# Side-chain requirements for a nanobody against ComFB

The target is the late competence development protein ComFB from Pseudomonadota, possibly a single domain of it. Its largely helical site mixes aromatic and aliphatic side chains with charged ones, so a binder has to cover nonpolar surface while satisfying the polar groups beside it. The binder is a 122-residue nanobody (VHH), numbered sequentially along its chain rather than by an antibody scheme. All structures and binding outcomes here are computed, not measured.

Target sequence: MSLRDGINNFYERLVEDAIDATRQDSDTADFLTDVMCVALNRLPTRYYRHSIDMMFYLGDDELRAMKQKSLAAVQEARDFVESHQRD

Starting nanobody: QVQLQESGGGSVQPGGSLTLSCAASGYNTIIYLMGWFRQAPGKENEGVAAIMWSSGSPTYADSVKGRFTISRDNAKDTVYLRMNSLKPEDTAIYYCASKAWDLDSRTYKVYWGQGTQVTVSS

The predicted pose of the binder on its target:
Amino acid sequence: MSLRDGINNFYERLVEDAIDATRQDSDTADFLTDVMCVALNRLPTRYYRHSIDMMFYLGDDELRAMKQKSLAAVQEARDFVESHQRD
Amino acid sequence: QVQLQESGGGSVQPGGSLTLSCAASGYNTIIYLMGWFRQAPGKENEGVAAIMWSSGSPTYADSVKGRFTISRDNAKDTVYLRMNSLKPEDTAIYYCASKAWDLDSRTYKVYWGQGTQVTVSS
């Protein structure tokens, strides 16, 4: 088992939630995967080891700020990916 | 406030299966996520599985991946933990937890059940 398997970035979960909250019926899996990549590349990182403990014990102010950043990053990522595919 | 009611615990032999359930009740809260923690005698409480309430996206501890499945029923405000291929080291009191937005205080709060015993022994 590699060291990589032992760490996680919490923003991956938040970006998934933000994509689910904003997805449209016409969105393909490939499009949303591109959106997730772009969004994650525009977010800071929040690495941790104990995923479930982190999800429950993360402080209220930090959680709200991270959720807001994730939603904004997804919205900007959608605009970016759409504008580079519309010809 | 929120009350959590666990059920489904019991005794099984190694290799057996159990399904835990936890129903949430209360007013003026919006569930953000629910999950399961466990505490074996003499050990610290550890997270087992969690599920994001809106998306249904699950997260598992490494020790249970591939054996346990978490799911939820939004209409019943109920989370489930299907436990397969149970081992003696899974013996613990299992606690349901909910992280929910409290509309009155405008903060996230974590609520806990009383726990249900799972025993795996031959």

In the starting model, CDR2 faces target R13, D17 and D20, and CDR3 runs from target F56 to K67. CDR1 and several framework residues also meet target side chains between I52 and K67. Each step mutates the running best, initially the starting nanobody, and is compared with it.

## CDR2 and the surface facing target F56

Binding affinity following P58A in CDR2 is predicted to be about unchanged. Binder P58 hydrogen-bonds to target R13 through its backbone, whereas the alanine only grazes that residue. Neither the proline ring nor this bond appears essential, and the mutation is not kept.

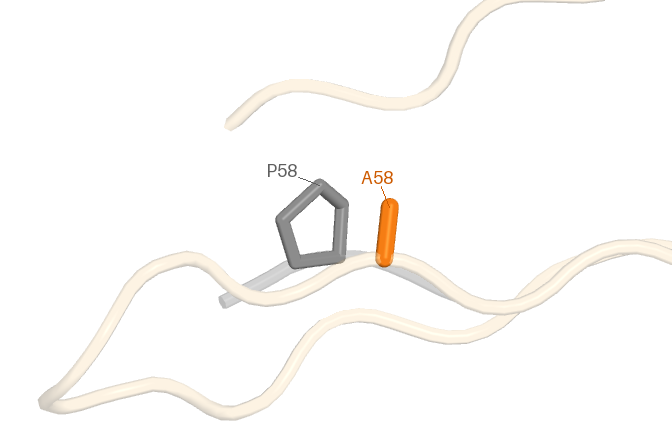
P58A, with the old side chain in gray and the new one in orange; target residues, blue in the close-ups, are too distant to be drawn here. Here and below, any dashes link polar atoms that lie close in one sampled model; some don't hold up in repeat predictions, and the text doesn't count them.

Swapped into the running best, G35Y in CDR1 greatly impairs predicted binding. Binder G35 sits at the edge of contact with target F56, and the tyrosine variant yields no reliable model of the complex. Glycine has no side chain, so a plausible reading is that the added ring takes up space the target needs.

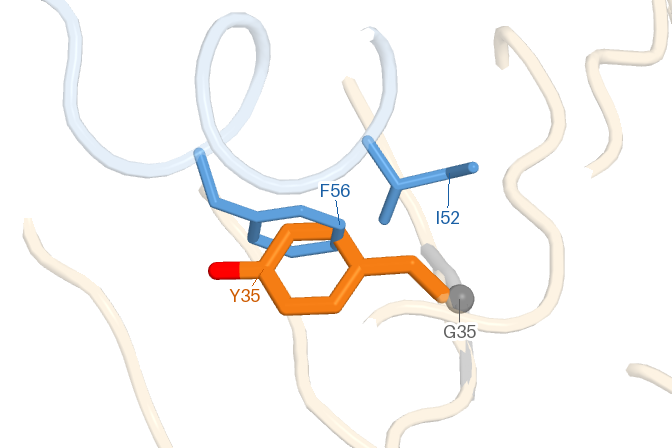
G35Y laid onto the earlier pose, with target I52 and F56.

If A97W is introduced in CDR3, the computed verdict is a large impairment. The methyl group of binder A97 rests against target F56, but with tryptophan the nanobody cannot be placed confidently. An indole could stack with phenylalanine given room, and the result suggests that there is little here.

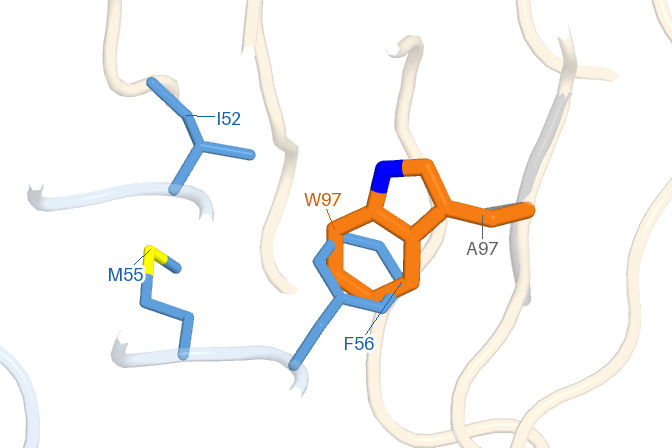
A97W laid onto the earlier pose, with target I52, M55 and F56.

With A97W/K99M applied, binding is expected to be sharply reduced, again without a dependable pose. Binder K99, also in CDR3, hydrogen-bonds to the backbone of target M55, F56 and L58 and lies against F56 and L63. Methionine is similar in length but has no amine to donate those bonds. Since A97W alone is already very damaging, the effect of K99M cannot be read from this step.

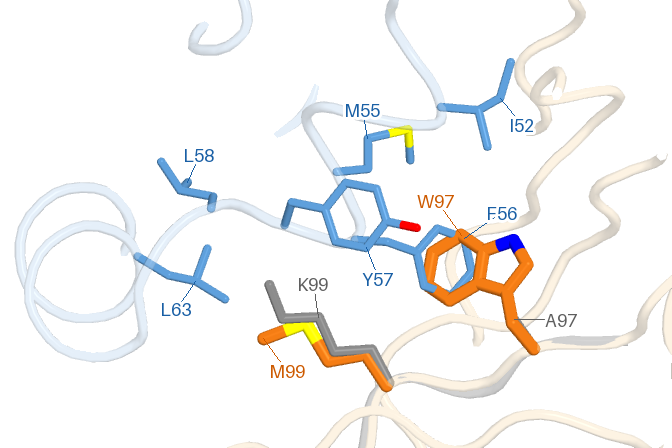
A97W/K99M laid onto the earlier pose, with target I52, M55, F56, Y57, L58 and L63.

The substitution G35L underperforms the running best in predicted binding. The light contact of binder G35 with target F56 gives way to an uncertain pose. The loss is smaller than with tyrosine, consistent with a crowded position where a larger side chain costs more. The starting nanobody remains the running best.

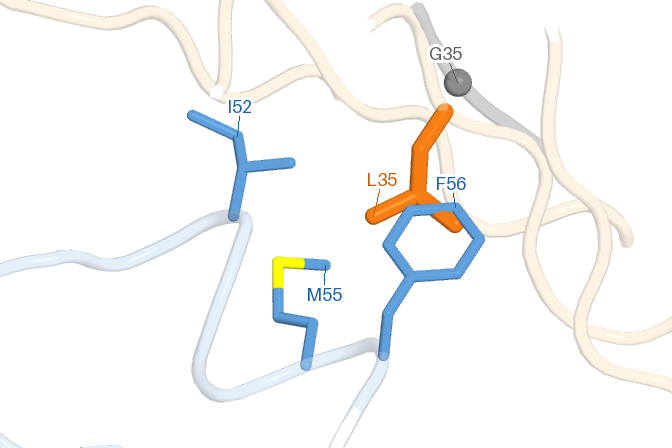
G35L laid onto the earlier pose, with target I52, M55 and F56.

## CDR3 and CDR1 along target D60 to K67

Predicted affinity following Y108H turns out lower. Binder Y108 in CDR3 lies against target L63 and R64, hydrogen-bonds to K67 and uses its backbone to bond to D60. The histidine variant has no trustworthy pose, but its shorter, more polar ring would probably cover less of this surface and fall short of K67.

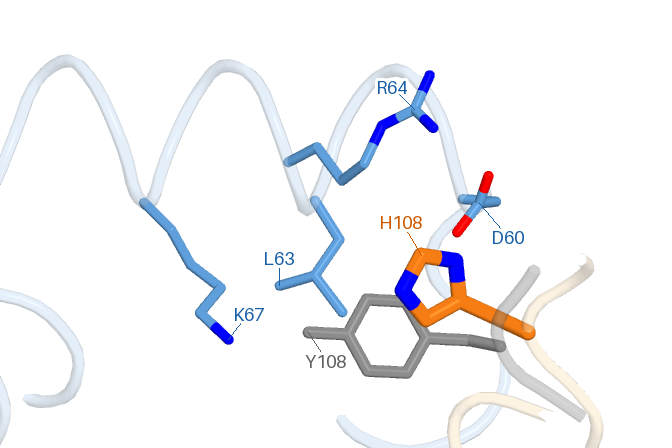
Y108H laid onto the earlier pose, with target D60, L63, R64 and K67.

Introduced into the running best, K99F/R106Y severely weakens modelled binding and leaves the pose unresolved. Phenylalanine cannot reproduce the hydrogen bonds from binder K99 to the target backbone, while binder R106 only brushes target D60 and R64 to begin with. Position 99 therefore has more to lose, although neither mutation is tested alone.

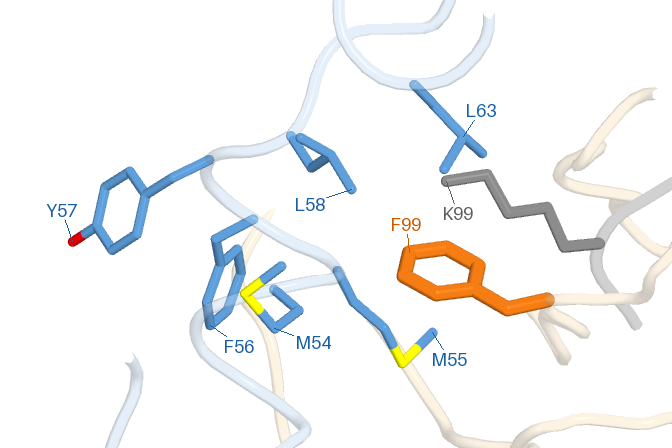
The K99F mutation, with target M54, M55, F56, Y57, L58 and L63.

If T107V is introduced in CDR3, the prediction is essentially no change. Binder T107 makes marginal contact with target D60, and valine, which replaces the hydroxyl with a methyl, settles against it. Nonpolar contact with a charged residue probably offers little, and the mutation is not retained.

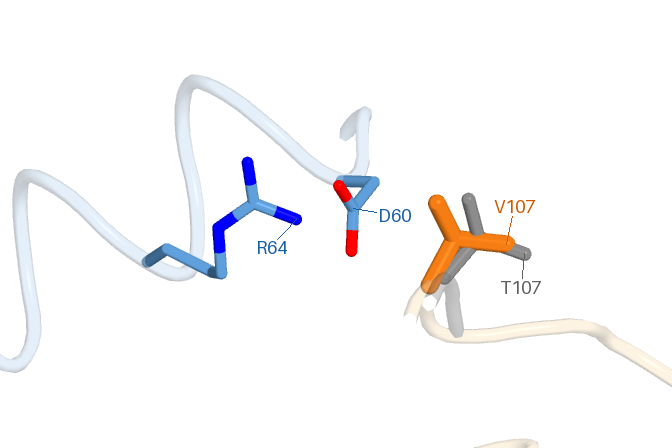
T107V, with target D60 and R64.

With Y32R applied in CDR1, predicted binding is roughly maintained. Binder Y32 lies against target L63 and K67, whereas the arginine forms a salt bridge with target D60. Elsewhere, binder F37 and G47 lose their contacts with target D53, and binder S57 loses its hydrogen bond to target R13. The new ion pair may just offset these losses, so the running best stands.

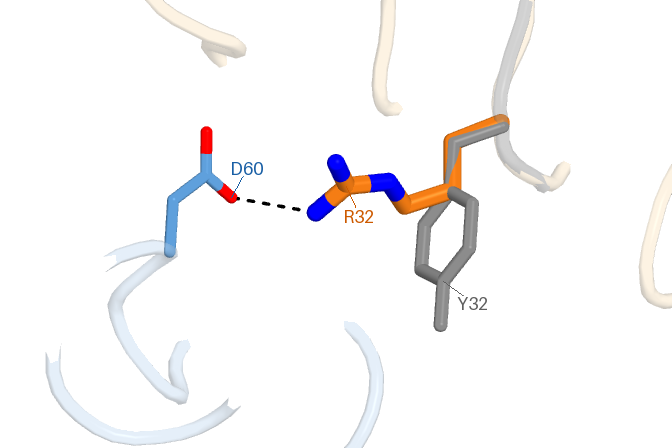
Y32R, with the old binder laid onto the new pose and target D60 drawn.

## CDR2 near target R13, and the CDR3 loop

The pair T59D/Y108D falls below the running best in computed binding and gives no convincing pose. Binder T59 in CDR2 hydrogen-bonds to target R13 while touching I52 and M55, and binder Y108 covers target L63 and R64. Aspartates might seem to suit the nearby arginines, but both would also bring charge against nonpolar surface. The loss cannot be assigned to either mutation.

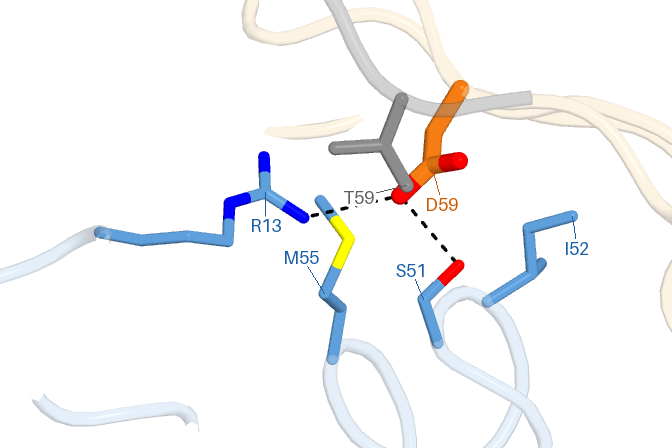
The T59D mutation, with target R13, S51, I52 and M55.

Binding affinity following T59R is predicted to be lower, and the placement of the nanobody becomes uncertain. Arginine would put a long, positive side chain beside target R13, I52 and M55. Together with the preceding step, this suggests that a small, neutral residue suits binder position 59, where threonine supplies both a hydroxyl and a methyl group.

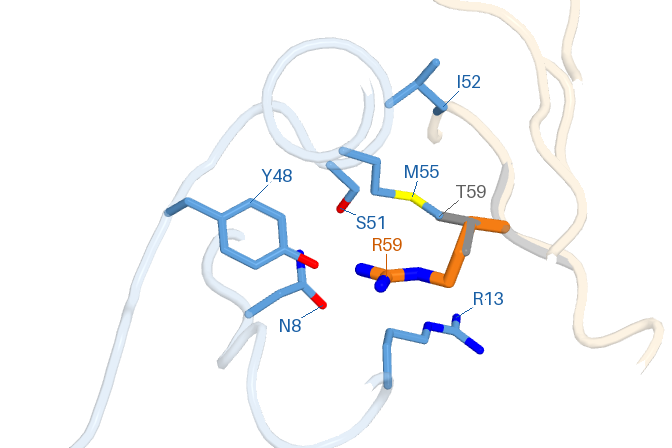
T59R laid onto the earlier pose, with target N8, R13, Y48, S51, I52 and M55.

Swapped into the running best, P58W does not appreciably alter predicted binding. The tryptophan keeps the backbone hydrogen bond to target R13, while binder T107 gains contact with target D60 and binder T59 loses contact with target M55. Tolerance of both alanine and tryptophan suggests that this side chain points away from the interface. P58W is not kept.

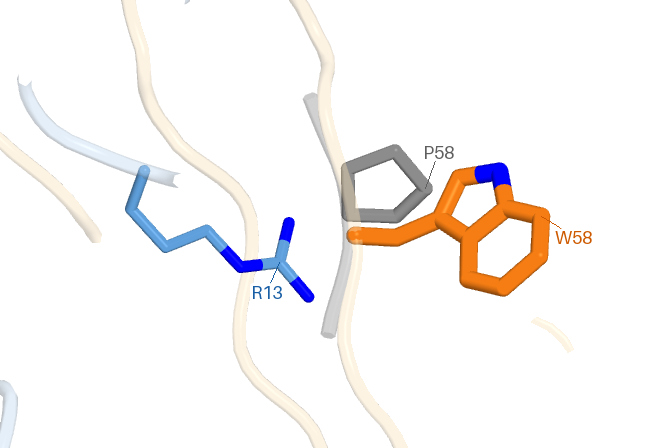
P58W, with target R13.

If D104I is introduced in CDR3, the modelled verdict is little or no change. Neither aspartate nor isoleucine makes lasting contact with the target. Binder S54 gains a hydrogen bond to target D20, and the backbone of binder R106 gains one to target R64, but these bring no evident benefit. The starting nanobody is still the running best.

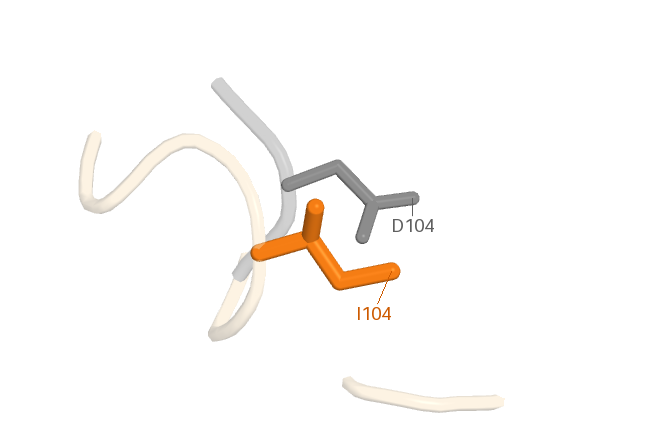
D104I, with no target residue near enough to be drawn.

With K99R applied, predicted binding is enhanced. Like the lysine, binder R99 hydrogen-bonds to the backbone of target M55, F56 and L58 and lies against F56 and L63. Binder T107 also gains packing against target D60, and binder Y108 against target K67.

The partners of position 99 are unchanged, so the explanation is an inference. Backbone carbonyls near the end of a helix often lack internal hydrogen-bond partners, and the broad, flat guanidinium group may serve them with better geometry than a lysine amine. K99R is carried forward.

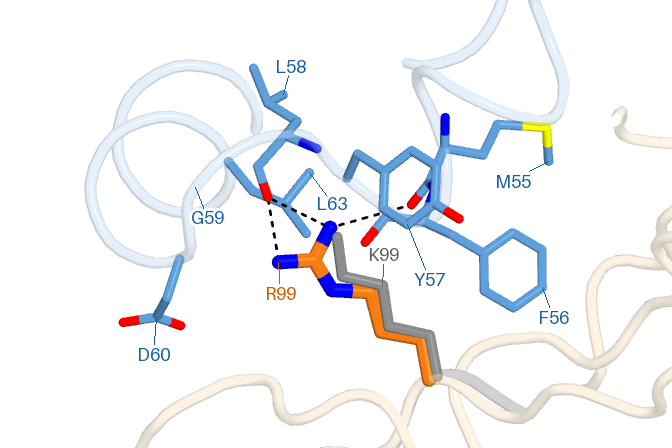
K99R, with target M55, F56, Y57, L58, G59, D60 and L63.

The substitution P58D roughly matches the new running best in predicted binding. In this background binder P58 only skims target R13, while the aspartate forms a backbone hydrogen bond to it, and binder F37 loses contact with target D53. No salt bridge to R13 appears, which again fits a side chain that does little at the interface. Proline stays.

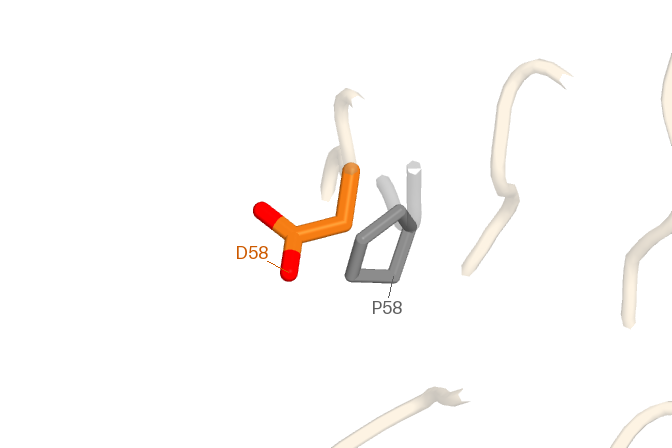
P58D, with no target residue within drawing range.

## CDR1 and CDR3 around target M55 and L63

Computed affinity following Y32F turns out higher. Binder F32 keeps the tyrosine's contacts with target L63 and K67 and also reaches target L14. Removing the hydroxyl probably lets the ring sit more comfortably among these leucines. Arginine, which breaks even at this position, engages target D60 instead and so does not test the same surface. Y32F joins K99R in the running best.

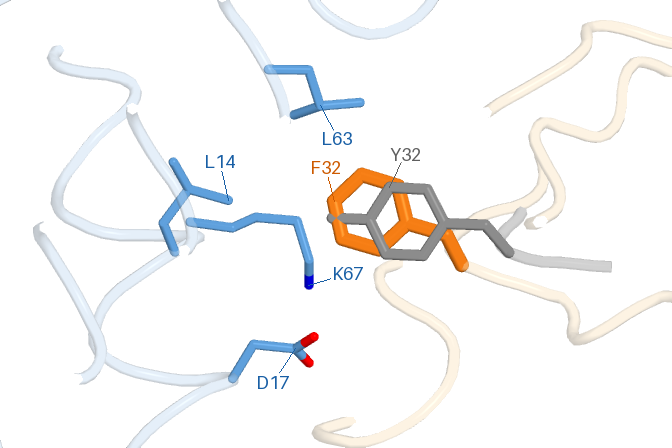
Y32F, with target L14, D17, L63 and K67.

Placed in the running best, P58A/T107R leaves predicted binding about where it was. Binder A58 retains the backbone hydrogen bond to target R13, and binder R107 lies against target D60 as the threonine does. Despite the opposite charges, no salt bridge with D60 is seen. Both positions appear permissive, and neither mutation is kept.

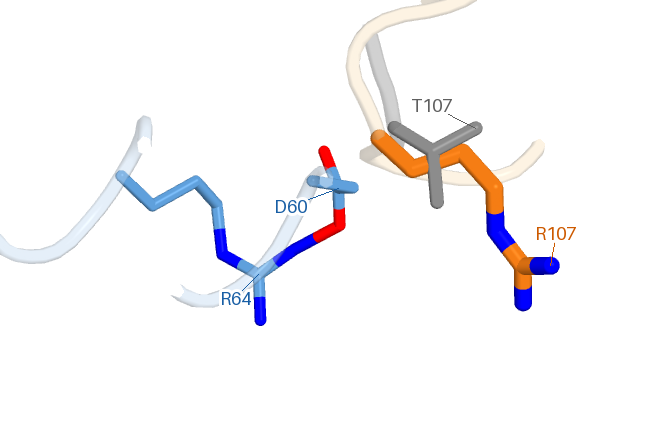
The T107R mutation, with target D60 and R64.

If R99S is introduced, the predicted verdict is impairment. Serine still touches target F56 but loses the hydrogen bonds to the backbone of M55, F56 and L58, along with the contact to L63. Its hydroxyl can donate a hydrogen bond but is apparently too close to the binder's main chain to reach. This supports a need for both length and donor groups at position 99, and arginine is retained.

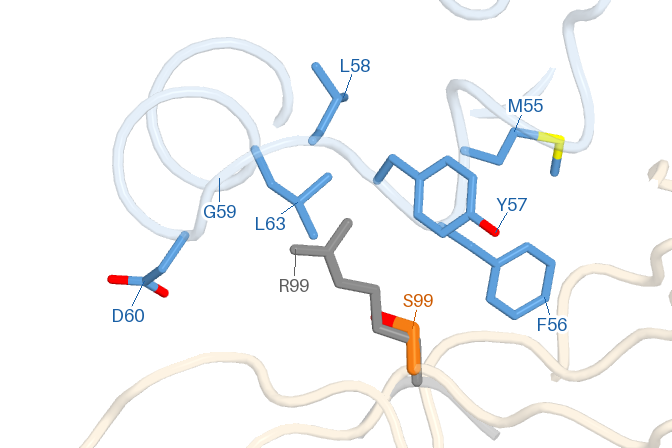
R99S, with target M55, F56, Y57, L58, G59, D60 and L63.

With L33A/D104I applied, binding is expected to be enhanced. Binder L33 in CDR1 presses against target M55 and F56, which the alanine scarcely reaches, and position 104 again has no steady target contact. Binder F32 gains contact with target M55 and binder A50 with target F56, while binder F37 and G47 lose theirs with target D53.

A smaller residue at position 33 may let its neighbors close in on M55 and F56. The neutral result for D104I in an earlier background points toward L33A, but L33A is never tested alone, so the gain belongs to the pair. Both are carried forward.

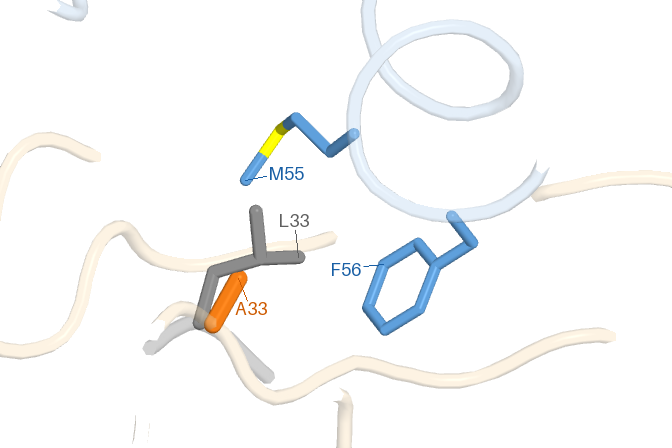
The L33A mutation, with target M55 and F56.

## The resulting complex

The best design overall carries Y32F/L33A/K99R/D104I. It is predicted to bind far better than the starting nanobody, with an interface modelled at moderate confidence.

Final nanobody: QVQLQESGGGSVQPGGSLTLSCAASGYNTIIFAMGWFRQAPGKENEGVAAIMWSSGSPTYADSVKGRFTISRDNAKDTVYLRMNSLKPEDTAIYYCASRAWDLISRTYKVYWGQGTQVTVSS

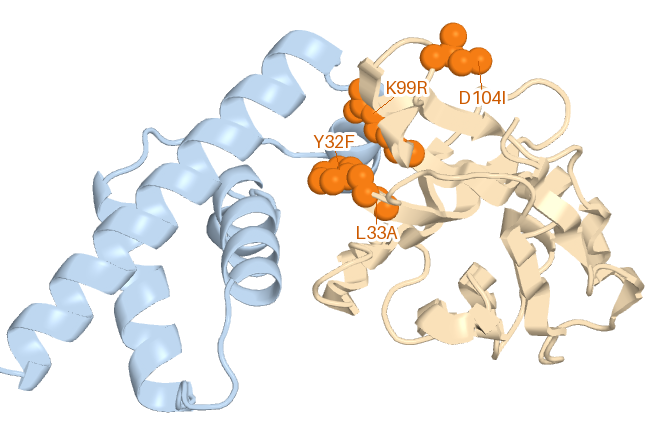
The whole final complex, with the target in pale blue, the binder in pale orange and the side chains that differ from the start as orange spheres.

## What the target asks of a binder

The predictions favor a close fit around target I52, M55 and F56, which binder F32, F37, A50, A97, R99 and V110 cover between them. The small residues here are best kept small: glycine at 35, alanine at 97 and, on the evidence of a paired mutation, alanine at 33. At position 99 they favor a long hydrogen-bond donor that reaches the target backbone at M55 and L58, with arginine ahead of both lysine and serine.

On the target L63 side, the models prefer a nonpolar ring at binder position 32, reaching L14, M55, L63 and K67, and tyrosine over histidine at 108. On the other side, binder T59 combines a hydrogen bond to target R13 with packing against I52. Binder S54, S55 and S57 supply further hydrogen bonds to target R13, E16, D17 and D20, although no step tests these serines.

Binder positions 58, 104 and 107 tolerate the replacements tried, and a charge at 58 or 107 opposite to that of the neighboring target residue brings no predicted gain. The changes to avoid, according to these models, are bulk at 35 or 97, a side chain at 99 that cannot hydrogen-bond to the target backbone, a smaller polar residue at 108 and a charged residue at 59.